Design review of a minibinder against CheD

The binder covers a surface built largely from loops, where exposed hydrophobic side chains and stretches of open backbone lie beside several positive charges. It belongs to the probable chemoreceptor glutamine deamidase CheD from Desulfuromonadales. All structures and shifts in binding described here come from computation, with none measured.

Target sequence: MNQRLRIGIAEMHCARAPGLLVTHGLGSCLGITLYDATAKIGAMAHTLLPEPRPGEEPTRPAKFVVTAVEQMLVELAGMGVVRERLVAKLVGGANMFVALQPPSRELIGERNARAARETLAALNIPLVGEDTGGEHGRSAEFDLSTGDVRIRTLRARDCRAVL

Starting binder, 77 residues: MSKKENKKFLKKILKALKKVFKAAKKFMKKNGFSEIDIKKLKKLYKKYKKAIKNSDDPDERIVLFNHFVGLVIPLAQ

Folding the sequences together gives this model.
């Protein structure tokens, strides 16, 4: 029953307690959790980009912040979540290797985080925790029994020790 | 971005990806990691190289690169 389910890039999962939803490699990608603490039902997505480009029909809703949130809400509703009880947490959206990014563009990690804040606000879903920005990668474990999101941070010092 | 600028940007990211891969591989060999772990690293590198080459979005290329880096650090530890 204490299942550990890994969520990869452009993936999402919805599940009932008990268990852990785990994702790795959150650089400028954004991890998003939604949780109903009474029902003990939640979802996690590992998104890449803020939104589809105009005219783009996404085949993988979890690739984009906007479509990931929409799809998680549809699935959670089918599982008996009470919409008014949902809270959200964000992890990731780092600004890593800024020198690689084209000049004069807003950093993609910042764009991902902003898209999530705006999407959640428009849907009246409270954002109750956030660990975003900075210059370091993260891993996240979402405990469906408690709603806790445990974060491991990969600092530049640790990166130099390995690389 | 022009077609020329996109090719230059892609080359820059692929060069950085190769440098990260080589550094991680060197670290793993120096610290006695198994051939299975090194094979996993090489497979991961090839996967991300292909994904970055196949994308036409500079933002996606950056995101994929940063994702590879985030995955590699745990493998080298």

The binder's third helix supplies most of the interface. Its acidic beginning faces the target's Lys63, Arg105 and Arg111, its middle meets Gly25, Ser28, Met96 and Phe97, and its end reaches Leu154. The first helix adds contacts around the target's Leu100 and Pro102.

Binding after Ala16Lys/His67Arg is predicted to be weaker than in the starting design, which remains the running best. In the first helix, lysine touches the target's Leu100 as alanine does. In the third, arginine keeps the target's Ile9 and the hydrogen bond to the Gly25 backbone, trading packing against Gly25 for a bond to the His24 backbone. The loss cannot be assigned to either mutation alone.

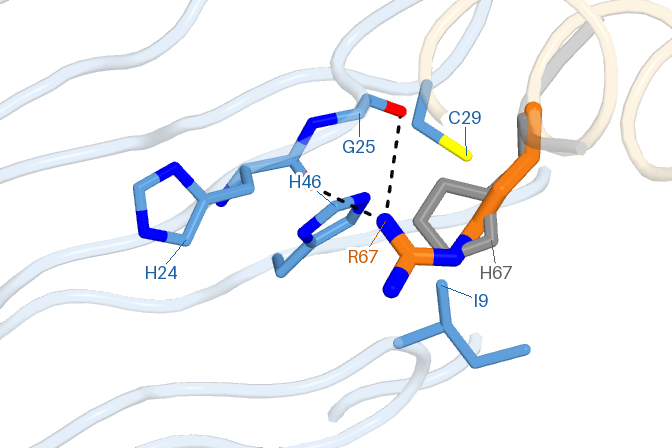
His67Arg, with the old side chain gray, the new one orange, and target residues including Ile9, His24 and Gly25 blue. Only one of the repeated predictions is pictured each time, with dashes for its possible hydrogen bonds; only those that persist from model to model count as bonds in the text.

Glu60Asp may render the binder far less potent than the running best, according to the prediction. Glu60, early in the third helix, forms a salt bridge with the target's Lys63, whereas the variant cannot be placed reliably on the target. Aspartate is one methylene shorter and may fall short of the lysine.

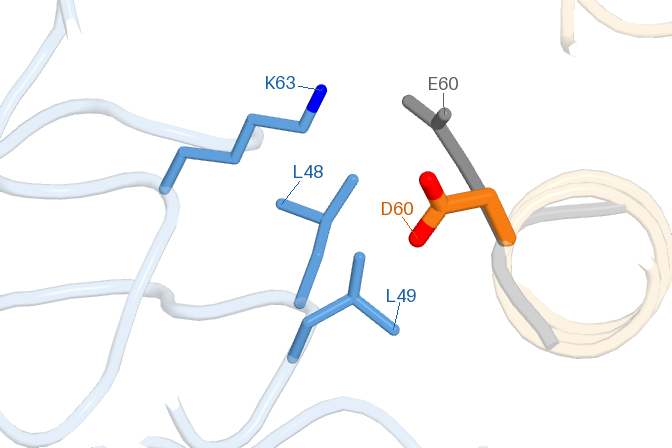
Glu60Asp laid onto the earlier design's pose, with target Leu48, Leu49 and Lys63.

The computed outcome of Ile73Leu for engagement of the target is essentially no change. Near the end of the third helix, isoleucine touches the target's Leu154 and Cys159, while leucine reaches only Leu154. The cysteine contact seems dispensable, and the mutation is not kept.

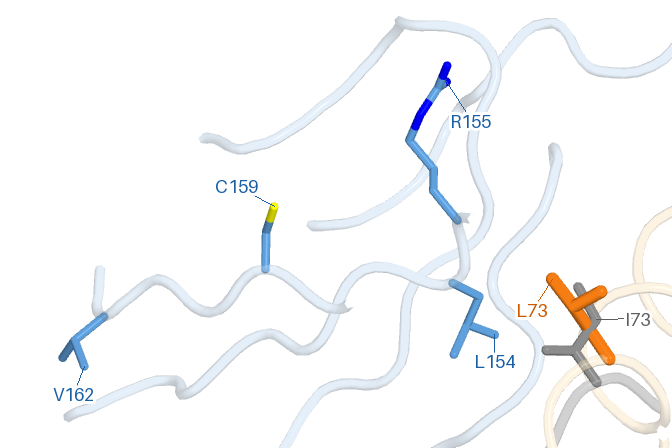
Ile73Leu beside target Leu154, Arg155, Cys159 and Val162.

Asp59Glu is expected to weaken the complex with the target. At the beginning of the third helix, both acids pair with the target's Arg105 and Arg111 and rest against Ile108. The binder's Ile62 even gains a contact with target Pro102, so the contacts do not explain the loss.

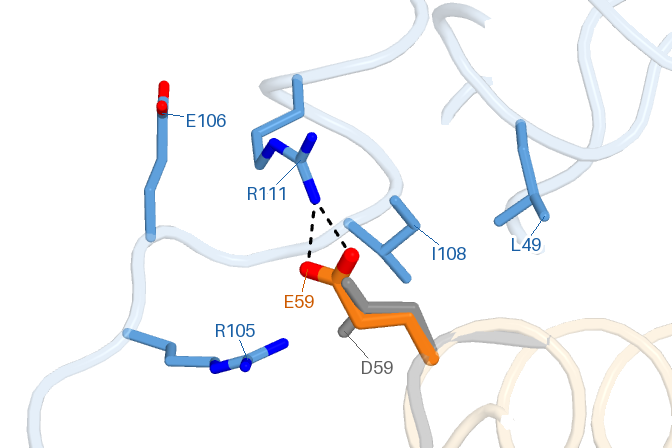
Asp59Glu with target Arg105, Ile108 and Arg111.

His67Gln/Ile73Phe is worth a look, because it impairs modelled binding. Glutamine stays against the target's Ile9 and Gly25, but its hydrogen bond goes to His46 instead of the Gly25 backbone. Phenylalanine keeps target Leu154 and loses Cys159. Either the redirected bond or the bulkier ring could be responsible.

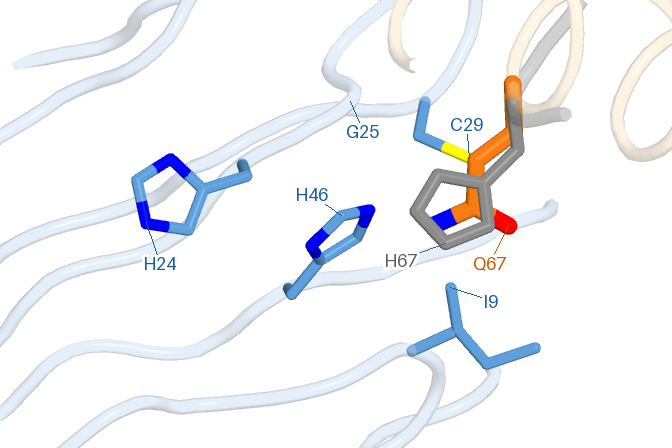
His67Gln with target Ile9, Gly25 and His46.

Predicted binding after Phe9Val is about the same. In the first helix, phenylalanine lies against the target's Pro102, while the smaller valine only grazes Leu100. The binder's Lys12 and Val20 also lose their contacts, which suggests that these first-helix interactions contribute little here. Phe9 stays.

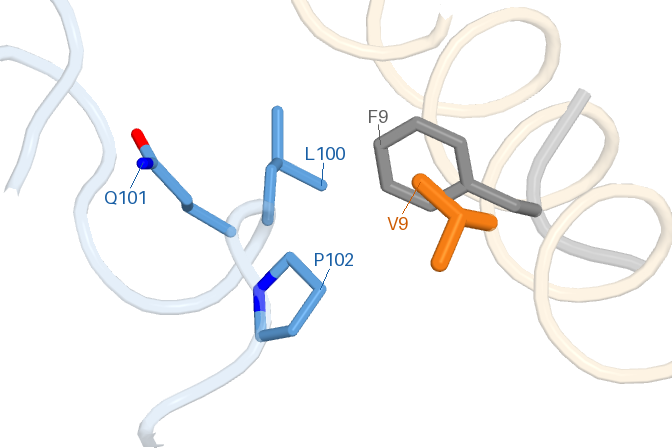
Phe9Val beside target Leu100, Gln101 and Pro102.

Val63Arg/Ile73Val is predicted to render the binder far less potent than the running best. Beforehand, Val63 sits against the target's Leu48 and Ile108, and Ile73 against its Leu154 and Cys159; afterwards, no dependable bound arrangement emerges. A long, charged side chain in the hydrophobic site at 63 is a plausible cause, although neither mutation is tested alone.

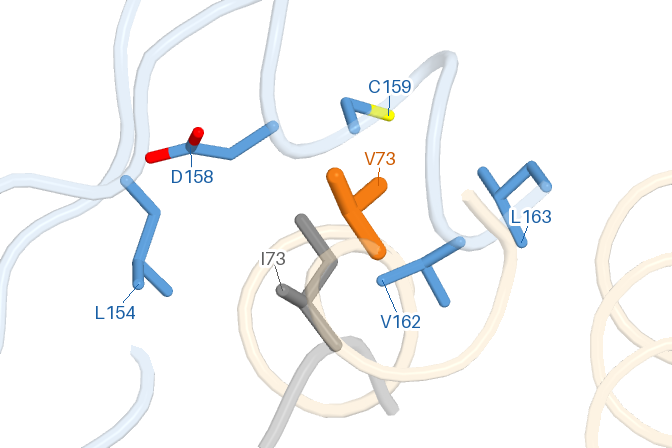
Ile73Val laid onto the earlier design's pose, with target Leu154, Cys159 and Val162.

For Ile62Tyr/His67Ile, the computed outcome is little change in engagement. In the third helix, Ile62 touches only the target's Gln101; tyrosine adds Leu100, Ile108 and a hydrogen bond to the Met96 backbone. Isoleucine at 67 meets target Ile9 and Cys29 but gives up the bond to Gly25. A gain and a loss may be cancelling, and neither mutation is kept.

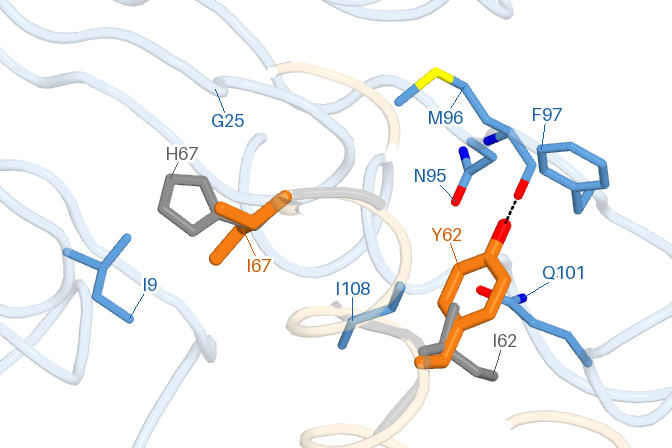
Ile62Tyr/His67Ile with target Ile9, Gly25, Met96, Gln101 and Ile108.

Phe65Val is expected to leave the complex about as stable as before. Midway along the third helix, valine retains the target's Phe97 but loses Leu100, while the binder's neighboring Asn66 gains a hydrogen bond to the backbone of target Met96. A smaller hydrophobic group appears sufficient, and the starting design remains the running best.

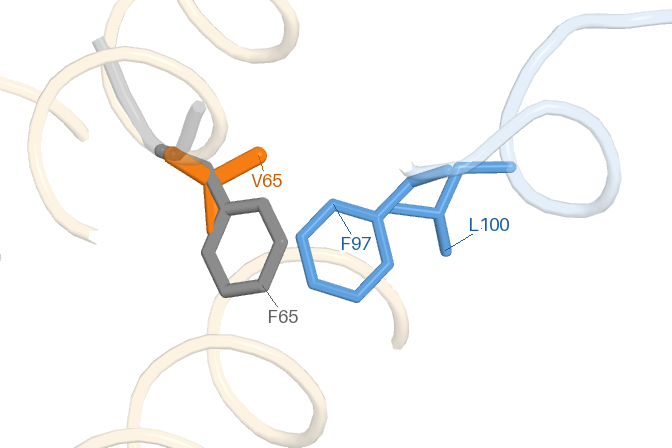
Phe65Val beside target Phe97 and Leu100.

Ile62Phe deserves a look, because it improves predicted binding. Where isoleucine reaches only the target's Gln101, phenylalanine also meets Phe97, Leu100 and Ile108. The broad ring probably fills this largely hydrophobic site more fully. The binder's Asn66 gains a bond to the backbone of target Met96, while its Lys12 and Val20 lose their contacts. This design becomes the running best.

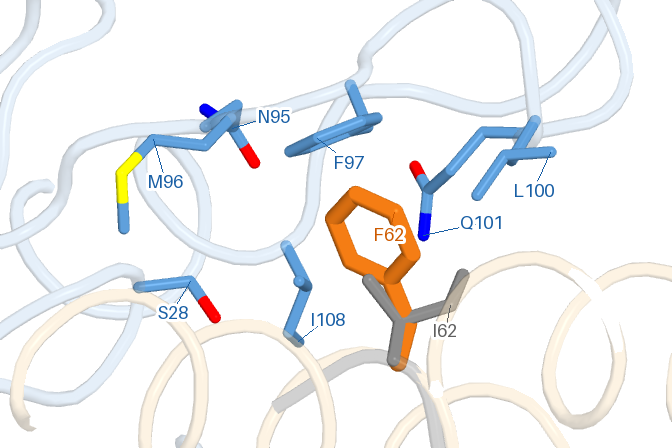
Ile62Phe among target Phe97, Leu100, Gln101 and Ile108.

Binding after Asn66Asp is computed to be stronger. In the middle of the third helix, asparagine touches the target's Ser28 and Met96 and bonds to the Met96 backbone. Aspartate instead bonds to both the backbone and side chain of Ser28, and also touches Gly27. A carboxylate can accept hydrogen bonds from a backbone amide and a hydroxyl together, which may explain the gain. Asp66 is carried forward with Phe62.

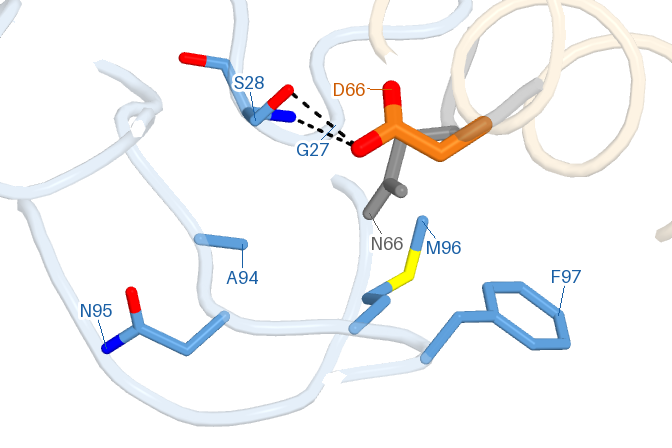
Asn66Asp with target Gly27, Ser28, Met96 and Phe97.

Gly70Asn may leave the binder, as modelled, about as potent as the running best. This third-helix glycine scarcely reaches the target's Gly25 and Leu154, whereas asparagine rests against both and against Met96. The binder's Asp66 loses packing with target Ser28 and Met96, perhaps offsetting the gain, and glycine stays.

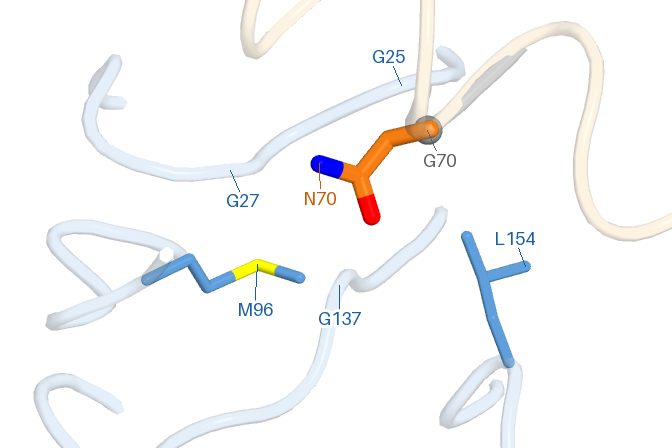
Gly70Asn with target Gly25, Met96 and Leu154.

The predicted outcome of Gly70Ser is no appreciable change in engagement. Serine turns glycine's glancing contact with the target's Gly25 into a closer one, while the binder's Asp66 again loses target Met96. Filling this space with a small polar group seems to bring no net benefit.

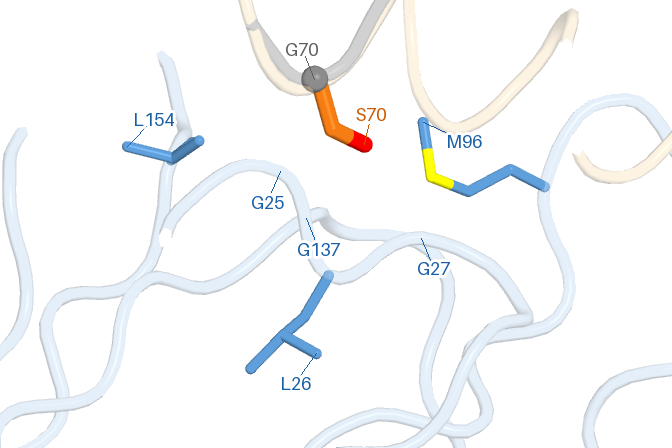
Gly70Ser with target Gly25, Leu26, Gly27 and Met96.

Asp59Trp is expected to leave the strength of the complex roughly unchanged. In the running best, aspartate pairs with the target's Arg111 and touches Ile108. Tryptophan gives up the salt bridge and spreads across Gln101, Pro102, Ser104 and Ile108. The wider packing may compensate for the lost charge pair. Asp59 stays.

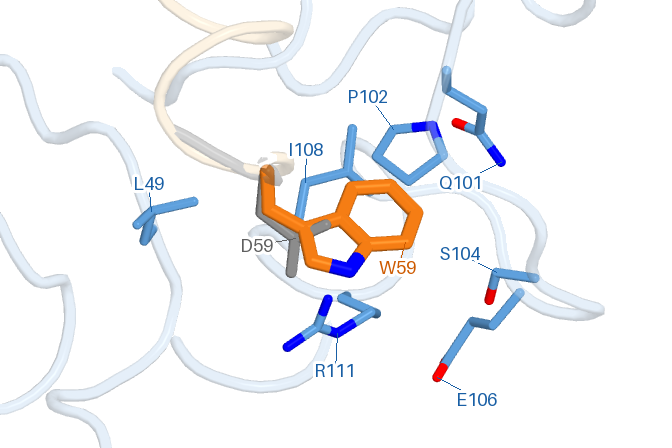
Asp59Trp with target Gln101, Pro102, Ser104, Ile108 and Arg111.

Phe62His is worth a look, because it hardly moves computed binding. Histidine meets the same target residues as phenylalanine: Phe97, Leu100, Gln101 and Ile108. A flat ring may therefore matter more here than strong hydrophobicity. Phe62 is retained.

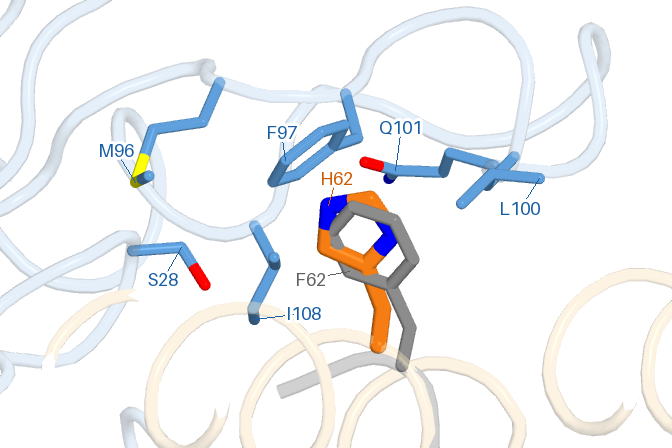
Phe62His among target Phe97, Leu100, Gln101 and Ile108.

Binding after Ser2Asn is predicted to be about the same. The position lies in the loop at the binder's amino terminus, where neither side chain makes lasting contact with the target. The running best is unchanged.

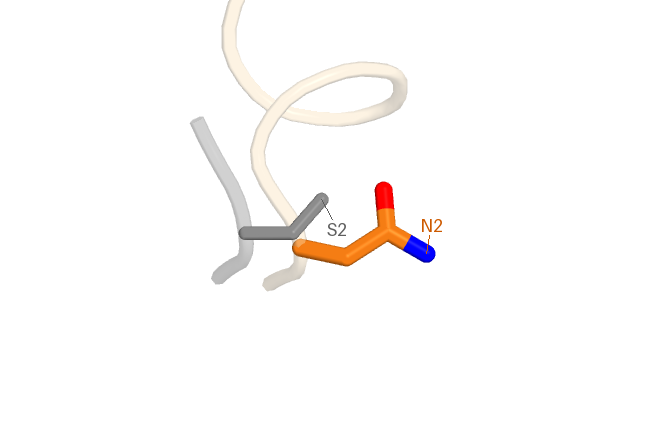
Ser2Asn, with no target residue near enough to be drawn.

Phe9Tyr/Pro74Val may render the binder more potent than the running best, by prediction. Tyrosine preserves the ring contact with the target's Pro102 and adds a hydrogen bond to the Leu100 backbone, presumably through its hydroxyl. Valine keeps proline's contact with target Leu154 and adds His24; removing proline may also steady the end of the third helix. Their contributions cannot be separated, and both are carried forward.

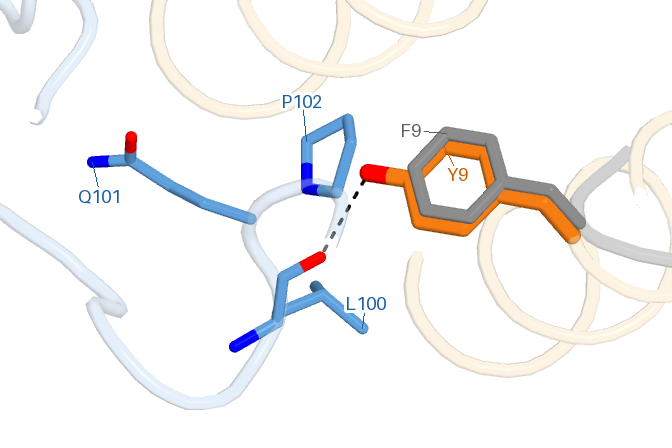
Phe9Tyr beside target Leu100, Gln101 and Pro102.

The modelled outcome of Gly70Asn/Ala76Arg is essentially no change in engagement. Asparagine again reaches the target's Gly25, Met96 and Leu154, where glycine makes little contact. At 76, near the binder's carboxyl terminus, neither alanine nor arginine holds a consistent contact. The pair is not kept.

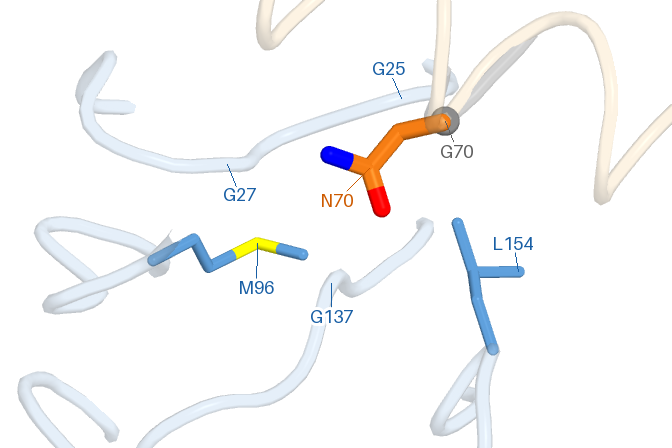
Gly70Asn beside target Gly25, Gly27, Met96 and Leu154.

Ala76Met is expected to leave the complex about as strong as before. Methionine reaches the target's Cys159 where alanine has no stable partner, but this peripheral contact appears to add little, and alanine stays.

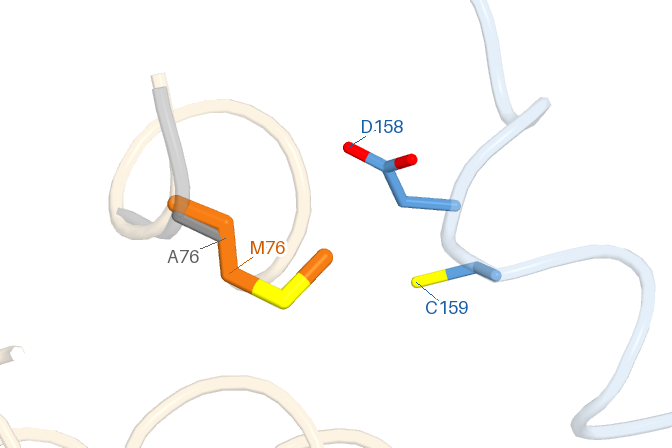
Ala76Met beside target Asp158 and Cys159.

The best design overall carries Phe9Tyr/Ile62Phe/Asn66Asp/Pro74Val. It is predicted to bind far better than the start, and its interface is modelled with confidence.

Final binder sequence: MSKKENKKYLKKILKALKKVFKAAKKFMKKNGFSEIDIKKLKKLYKKYKKAIKNSDDPDERFVLFDHFVGLVIVLAQ

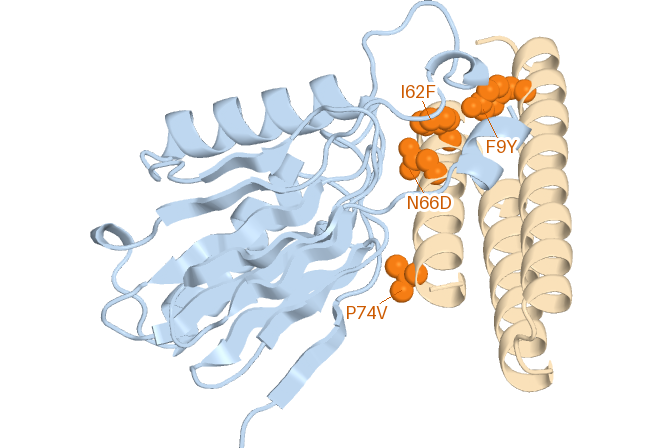
The whole final complex, with the target pale blue, the binder pale orange and side chains that differ from the start as orange spheres.

The predictions favor a binder whose third helix carries the interface. The clearest preferences are an aromatic ring at 62, among the target's Phe97, Leu100, Gln101 and Ile108, and aspartate at 66, bonded to target Ser28. They also favor glutamate at 60 for the target's Lys63, while 59 takes aspartate or tryptophan. Tyrosine at 9 and valine at 74 are favored as a pair. The case for keeping a small hydrophobic residue at 63, and histidine at 67 against the target's Gly25 backbone, rests on double mutations and is less certain.

Binder positions 65 and 73 tolerate modest hydrophobic alternatives against the target's Phe97 and Leu154, and the changes tried at 2, 70 and 76 bring no predicted gain. The predictions argue against Glu60Asp and Val63Arg/Ile73Val most strongly, and also against Asp59Glu, Ala16Lys/His67Arg and His67Gln/Ile73Phe. Near this target's positive charges, preserving an acid's charge while changing its length is enough to weaken predicted binding.